# Designing a minibinder against PqqD

The target was PqqD, the peptide chaperone of pyrroloquinoline quinone biosynthesis in Pseudomonadota, or possibly one domain of it. The site was a largely helical surface, with a hydrophobic patch bordered by acidic residues.

Target sequence: MKNTSVTLHSVPRLKPHMRLRLDKVRNVWSIQAPEKMFVLDAPSHAIASRCTGETTVERIVEELHSIFSGADRDTIAEDVISQLQDFVDKGVVEI

Starting 64-residue binder: SNEEIVEEIKEEVREAVKEVPVKQLWRLYLNIEAILAQYDFTEEQKQEVIQFFKDLAKEKKAAQ

This is the structural model for those sequences.
Amino acid sequence: MKNTSVTLHSVPRLKPHMRLRLDKVRNVWSIQAPEKMFVLDAPSHAIASRCTGETTVERIVEELHSIFSGADRDTIAEDVISQLQDFVDKGVVEI
Amino acid sequence: SNEEIVEEIKEEVREAVKEVPVKQLWRLYLNIEAILAQYDFTEEQKQEVIQFFKDLAKEKKAAQ
Repeated sequence: MKNTSVTLHSVPRLKPHMRLRLDKVRNVWSIQAPEKMFVLDAPSHAIASRCTGETTVERIVEELHSIFSGADRDTIAEDVISQLQDFVDKGVVEI
Repeated sequence: SNEEIVEEIKEEVREAVKEVPVKQLWRLYLNIEAILAQYDFTEEQKQEVIQFFKDLAKEKKAAQ
């Protein structure tokens, strides 16, 4: 089945078997899957932690833009959509 | 010492800002905050690094 394209109107959610985990010794976030894990840097974690099924991509972008006002909103939106598309393609996030 | 670590991080920030495209500066900002959180820095020390990053980012955007 082909993956659905992420848009600003999408409402992303981590799939039921995925867990966000913090390695407290190394202070590194990851998405834990049954057979694999995906290490996250801070921006990827900021995106993944907002994949709750209750927040549109547009709102996620607005929240991230508020953290660093020096960045252009459209730049953040493009990056967030690209990151979420990757998560969807990897079977980590559903829309 | 924490003072020495602050200066080392600032050097790393300087190099990273040179290499990262302007479109990726927002990601760099979040990664810097995460690095700073790993140390027992005062708020003044964290702000010193953050302001250093912001000044470099502004210069890079202006050169674009």

All structures and binding outcomes here were computed, not measured.

The starting binder docked mainly through helix 2. Its Trp26 lay against target Pro43, Leu64 and Ile76 and hydrogen-bonded to target Asp79. A script chose the mutations, making each variant from the parent sequence, meaning the best design up to that point.

## 1. Positions 25, 27, 31 and 53

Tryptophan in place of Leu25, glutamate in place of Arg27, serine in place of Asn31 and alanine in place of Phe53 added up to a large predicted setback. No reliable complex emerged. Binder Arg27 had formed salt bridges with target Asp41 and Asp79, so glutamate was plausibly repelled, though no mutation was isolated.

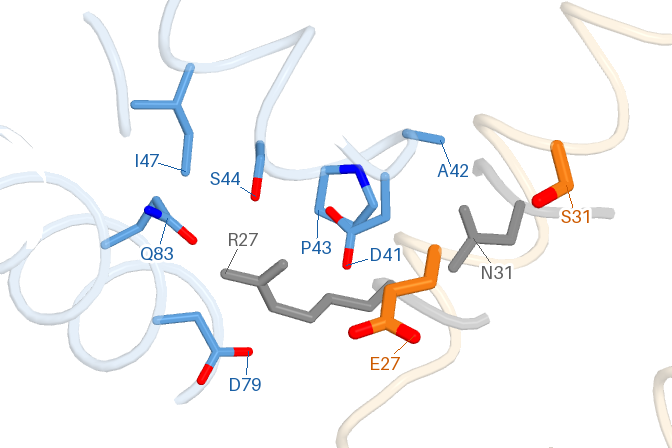
Glutamate in place of Arg27 and serine in place of Asn31 near target Asp41 and Asp79, with old side chains gray, new ones orange and target residues blue. Each close-up shows one of several predicted models, with close polar atoms joined by dashes; a bond that most other predictions lack is treated as absent in the text.

## 2. Position 27

Against the parent sequence, the variant with lysine in place of Arg27 roughly tied on predicted affinity and was not kept. Lysine still touched target Pro43 and Asp79 but lost both salt bridges and the hydrogen bonds to target Ser44 and Gln83. Binder Leu30 gained contact with target Ile67, perhaps compensating.

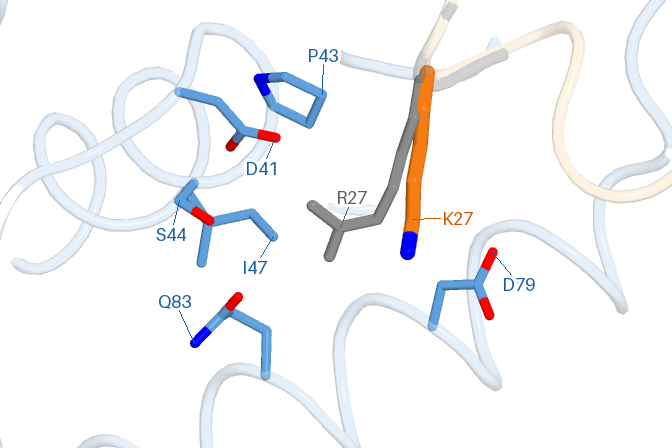
Lysine in place of Arg27, near target Pro43 and Asp79.

## 3. Position 29

Leucine in place of Tyr29 greatly weakened predicted affinity. The tyrosine had rested against target Ile67 and Phe68, and without it the binder could not be placed reliably. Leucine is also hydrophobic, so the ring's size or shape probably mattered.

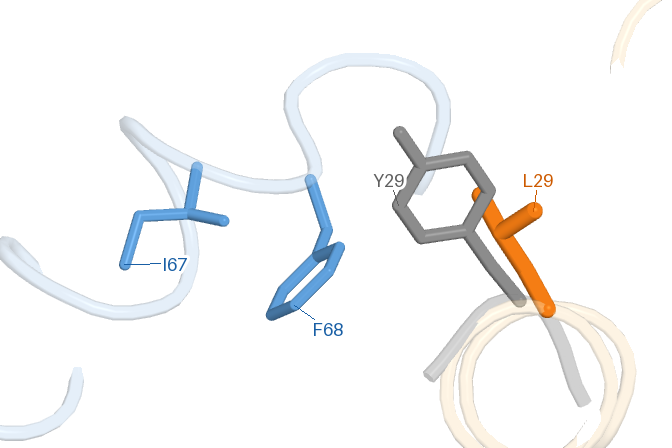
Leucine in place of Tyr29, near target Ile67 and Phe68.

## 4. Positions 35 and 37

Glutamate in place of Ile35 and serine in place of Ala37 were predicted to make a better binder, which became the parent sequence. Neither helix 2 position touched the target consistently, before or after, and binder Arg27 lost its salt bridge to target Asp41. The contacts did not explain the gain.

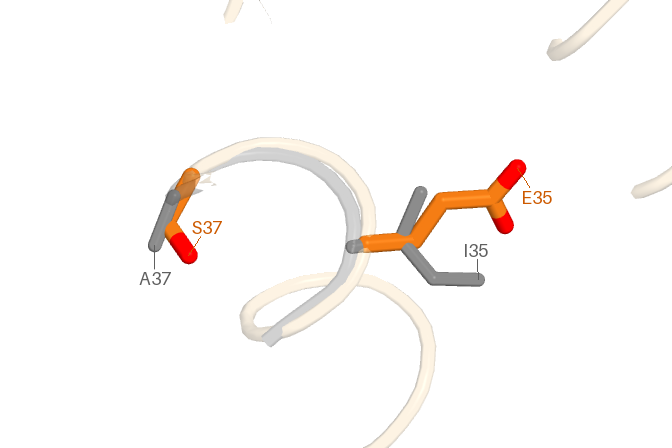
Glutamate in place of Ile35 and serine in place of Ala37, with no target residue close enough to show.

## 5. Positions 30, 31, 34 and 61

Glycine in place of Leu30, histidine in place of Asn31 and arginine in place of both Ala34 and Lys61 brought a large predicted setback. The binding mode became uncertain. Binder Leu30 had covered target Pro43, and binder Asn31 had hydrogen-bonded to target Asp41 and the Ala42 backbone. Glycine may have removed packing and loosened the helix, but any of the four could have contributed.

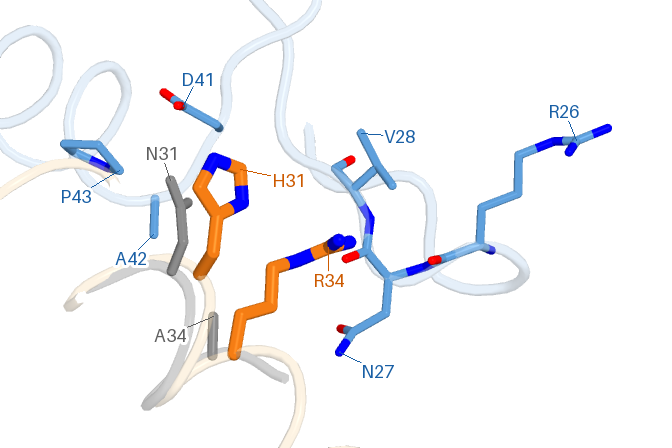
Histidine in place of Asn31 and arginine in place of Ala34, overlaid on the earlier pose near target Asn27, Asp41 and Ala42.

## 6. Position 27

The variant with alanine in place of Arg27 lost heavily on predicted affinity. Alanine still met target Pro43 but could not bond to Asp79, Ser44 or Gln83, suggesting that length and charge mattered here. Binder Asn31 also lost its hydrogen bond to target Asp41, while binder Gln38 settled against target Asn27.

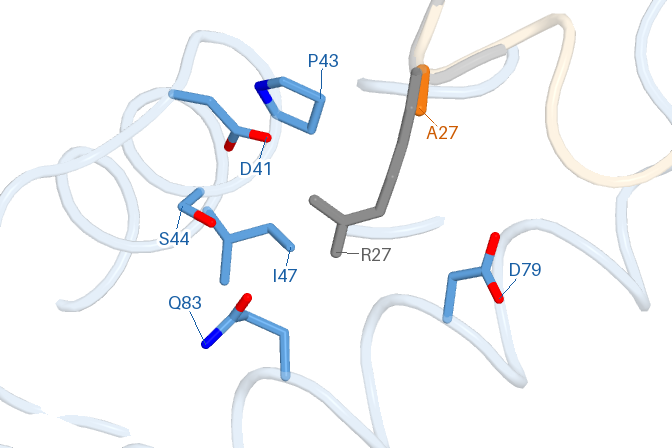
Alanine in place of Arg27, near target Pro43, Ser44, Asp79 and Gln83.

## 7. Positions 25 and 30

Methionine in place of Leu25 and tyrosine in place of Leu30 weakened predicted affinity. Methionine, like leucine, only grazed target Phe68. Tyrosine reached beyond target Pro43 to Ala42, Ala46, Leu64 and Ile67, and hydrogen-bonded to the Leu64 backbone. The added contacts did not explain the loss, although crowding was a possible cause.

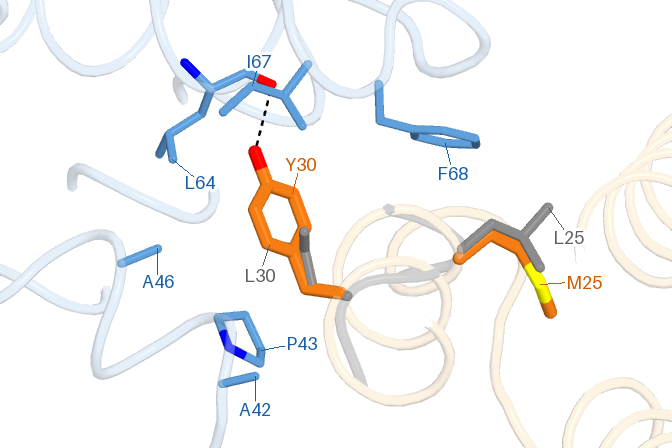
Tyrosine in place of Leu30 and methionine in place of Leu25, near target Pro43, Leu64 and Phe68.

## 8. Positions 27, 29, 38 and 53

Aspartate in place of Arg27, glycine in place of Tyr29, lysine in place of Gln38 and leucine in place of Phe53 were predicted to make a far poorer binder. No dependable pose was found. Likely causes were a negative charge facing target Asp79 and the removal of two rings that had leaned on target Phe68.

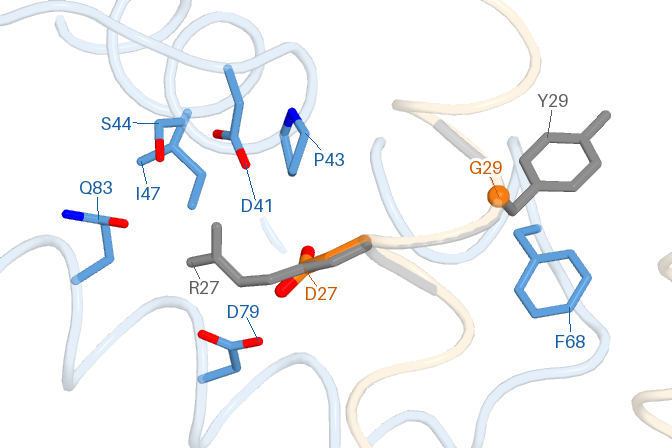
Aspartate in place of Arg27 and glycine in place of Tyr29, overlaid on the earlier pose near target Phe68 and Asp79.

## 9. Positions 25 and 27

Asparagine in place of Leu25 with isoleucine in place of Arg27 was a large predicted setback. The complex could not be modelled with confidence. Binder Leu25 had only brushed target Phe68, so losing the positive charge beside target Asp79 seemed the likelier cause.

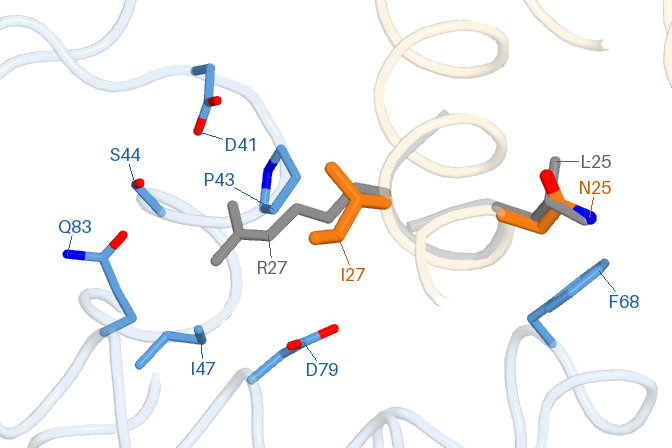
Isoleucine in place of Arg27 and asparagine in place of Leu25, near target Phe68 and Asp79.

## 10. Position 31

The variant with arginine in place of Asn31 about tied on predicted affinity and was set aside. Arginine traded hydrogen bonds to target Asp41 and the Ala42 backbone for a salt bridge with Asp41, while staying against Pro43. The exchange was apparently even.

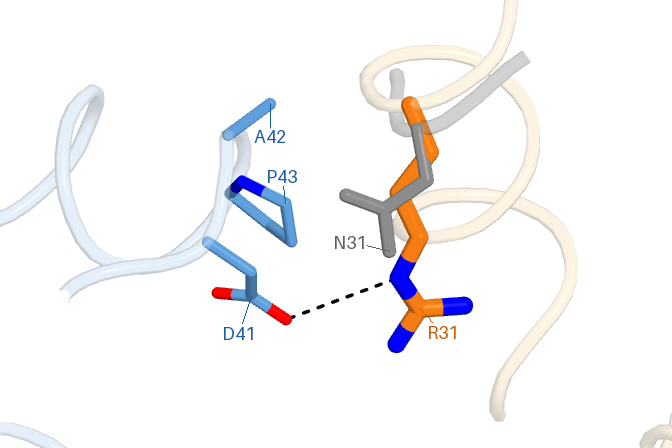
Arginine in place of Asn31, near target Asp41, Ala42 and Pro43.

## 11. Position 27

Asparagine in place of Arg27 sharply weakened predicted affinity. It gave no trustworthy pose. A short, neutral side chain, even a polar one, seemed unable to stand in for a long cation beside target Asp79.

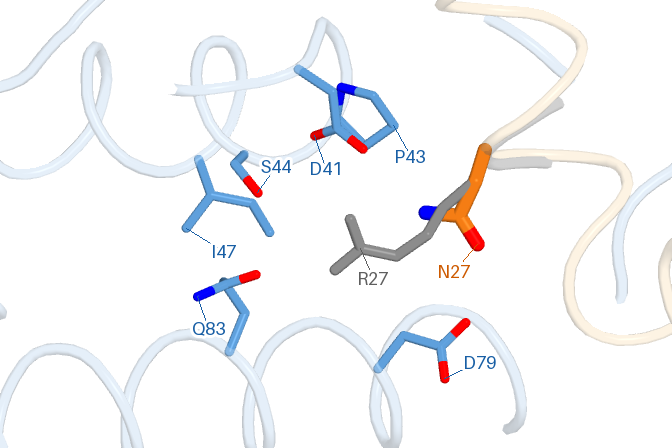
Asparagine in place of Arg27, near target Asp41 and Asp79.

## 12. Position 30

Lysine in place of Leu30 was predicted to make a much poorer binder. Its placement on the target was unresolved. Leucine had sat against target Pro43 in the hydrophobic patch, where burying a charge was probably costly.

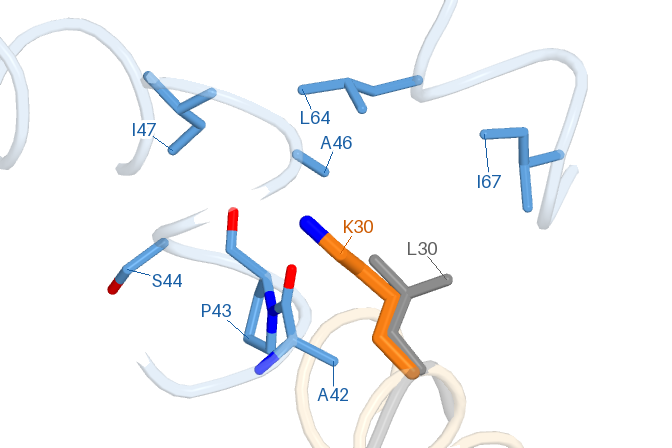
Lysine in place of Leu30, overlaid on the earlier pose near target Pro43, Leu64 and Ile67.

## 13. Position 27

Lysine in place of Arg27, now alongside binder Glu35 and Ser37, was a predicted improvement and entered the parent sequence. Lysine stayed against target Pro43 and Asp79 without arginine's polar bonds. Binder Gln38 gained contact with target Asn27, and binder Asn31 lost its bond to target Asp41. Both shifts had also occurred with alanine, so they did not explain the gain. The tie in variant 2 suggested that lysine's value depended on the surrounding sequence.

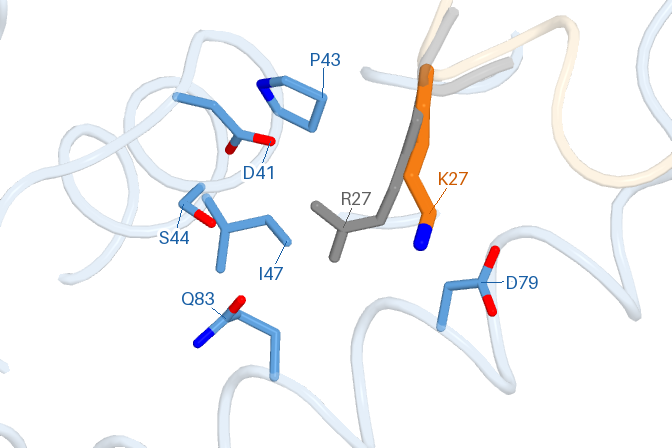
Lysine in place of Arg27, near target Asp41, Pro43 and Asp79.

## 14. Positions 19 and 25

The variant with lysine in place of Glu19 and phenylalanine in place of Leu25 roughly tied on predicted affinity and was dropped. Position 19, in helix 1, made no lasting target contact, and phenylalanine merely skimmed target Phe68, as leucine had.

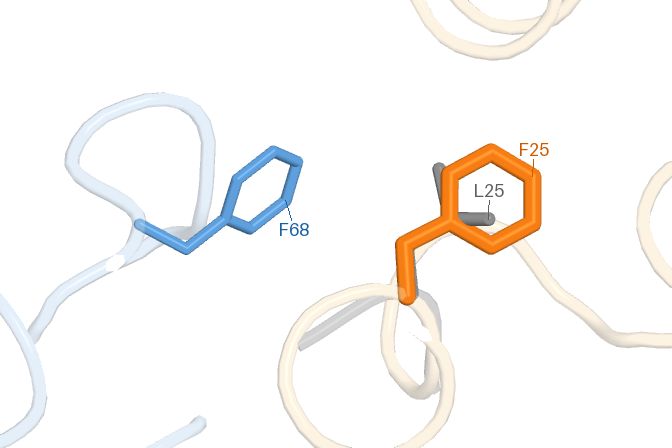
Phenylalanine in place of Leu25, near target Phe68.

## 15. Positions 24, 29, 31 and 34

Arginine in place of Gln24, phenylalanine in place of Asn31 and isoleucine in place of both Tyr29 and Ala34 weakened predicted affinity. Binder Ile29 kept contact with target Ile67 and Phe68. Binder Phe31 lay across target Asp41, Ala42 and Pro43 but lacked asparagine's hydrogen bond to the backbone, and binder Trp26 came away from target Pro43. Either loss may have contributed.

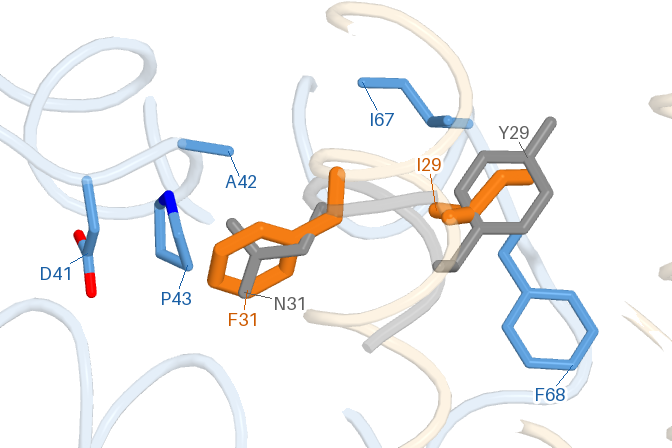
Phenylalanine in place of Asn31 and isoleucine in place of Tyr29, near target Ala42, Pro43, Ile67 and Phe68.

## 16. Positions 19, 21, 33 and 54

Lysine in place of Glu19, serine in place of Pro21 and leucine in place of both Glu33 and Lys54 were predicted to make a better binder, and all were carried forward. Binder Leu54, in helix 3, nestled against target Phe68, which lysine had hardly reached, and binder Leu33 lightly touched target Ile67. Positions 19 and 21 stayed off the interface. Wider hydrophobic coverage plausibly helped, though no single mutation could be credited.

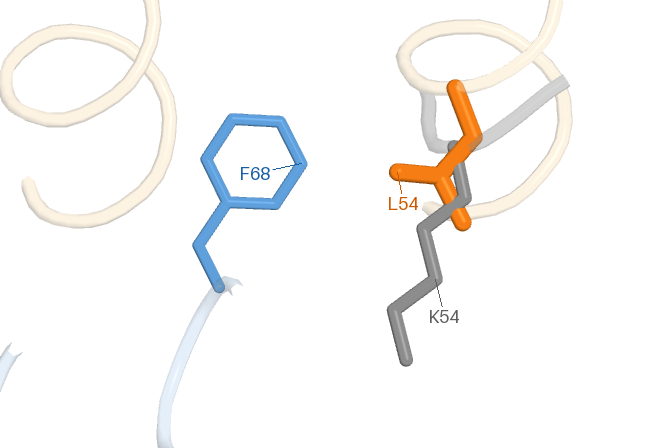
Leucine in place of Lys54, near target Phe68.

## 17. Position 38

Tyrosine in place of Gln38 was a large predicted setback. Glutamine had rested on target Asn27, whereas tyrosine found no stable partner and the binder shifted. Binder Trp26 and Lys27 left target Pro43, and binder Lys23 left target Thr75. New contacts, including a salt bridge from Lys27 to target Asp79, apparently did not compensate.

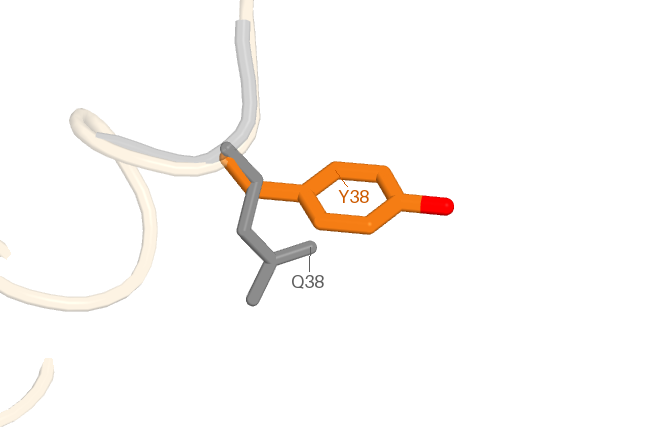
Tyrosine in place of Gln38, with the old binder overlaid on the new pose and no target residue close enough to show.

## 18. Positions 23 and 27

The variant with leucine in place of Lys23 and arginine in place of Lys27 lost heavily on predicted affinity. Leucine still met target Thr75, and arginine regained salt bridges with target Asp41 and Asp79. However, binder Leu30 and Leu54 lost their packing against target Ile67 and Phe68, respectively. That may have outweighed the new bonds, though the two mutations were not separated.

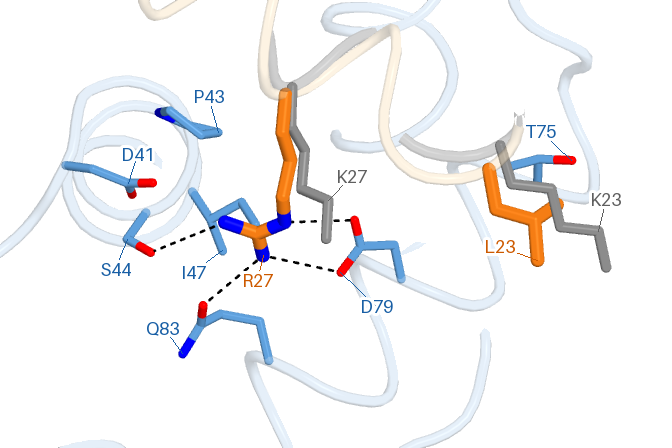
Arginine in place of Lys27 and leucine in place of Lys23, near target Asp41, Thr75 and Asp79.

## The final design and what the predictions favored

Variant 16 was the best overall and was predicted to bind far better than the starting design. It carried the new residues Lys19, Ser21, Lys27, Leu33, Glu35, Ser37 and Leu54.

Final sequence: SNEEIVEEIKEEVREAVKKVSVKQLWKLYLNILAELSQYDFTEEQKQEVIQFFLDLAKEKKAAQ

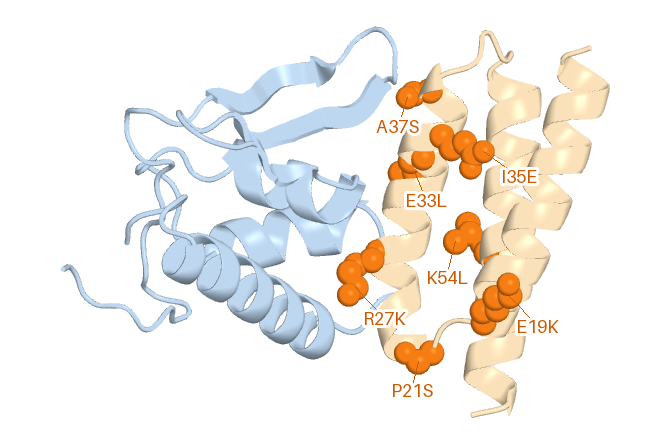
The final complex, with the target pale blue, the binder pale orange and side chains that differ from the start as orange spheres.

The predictions favored hydrophobic coverage of target Pro43, Leu64, Ile67 and Phe68. Helix 2 supplied Trp26, which was never varied, an aromatic ring at 29 and leucine at 30, while helix 3 added Phe53 and Leu54.

Around that core, they favored a long, positive side chain at binder position 27, with lysine matching or beating arginine despite making fewer polar bonds. Position 31 accepted asparagine or arginine, both hydrogen-bond donors, and Lys23 and Gln38 were best left in place.

The clearest things to avoid were short, neutral side chains at 27, leucine at 29, lysine at 30 and tyrosine at 38. Acidic residues at 27 also looked unfavorable, though they were only tried alongside other mutations. Extra salt bridges brought no predicted gain when packing on the hydrophobic patch was lost.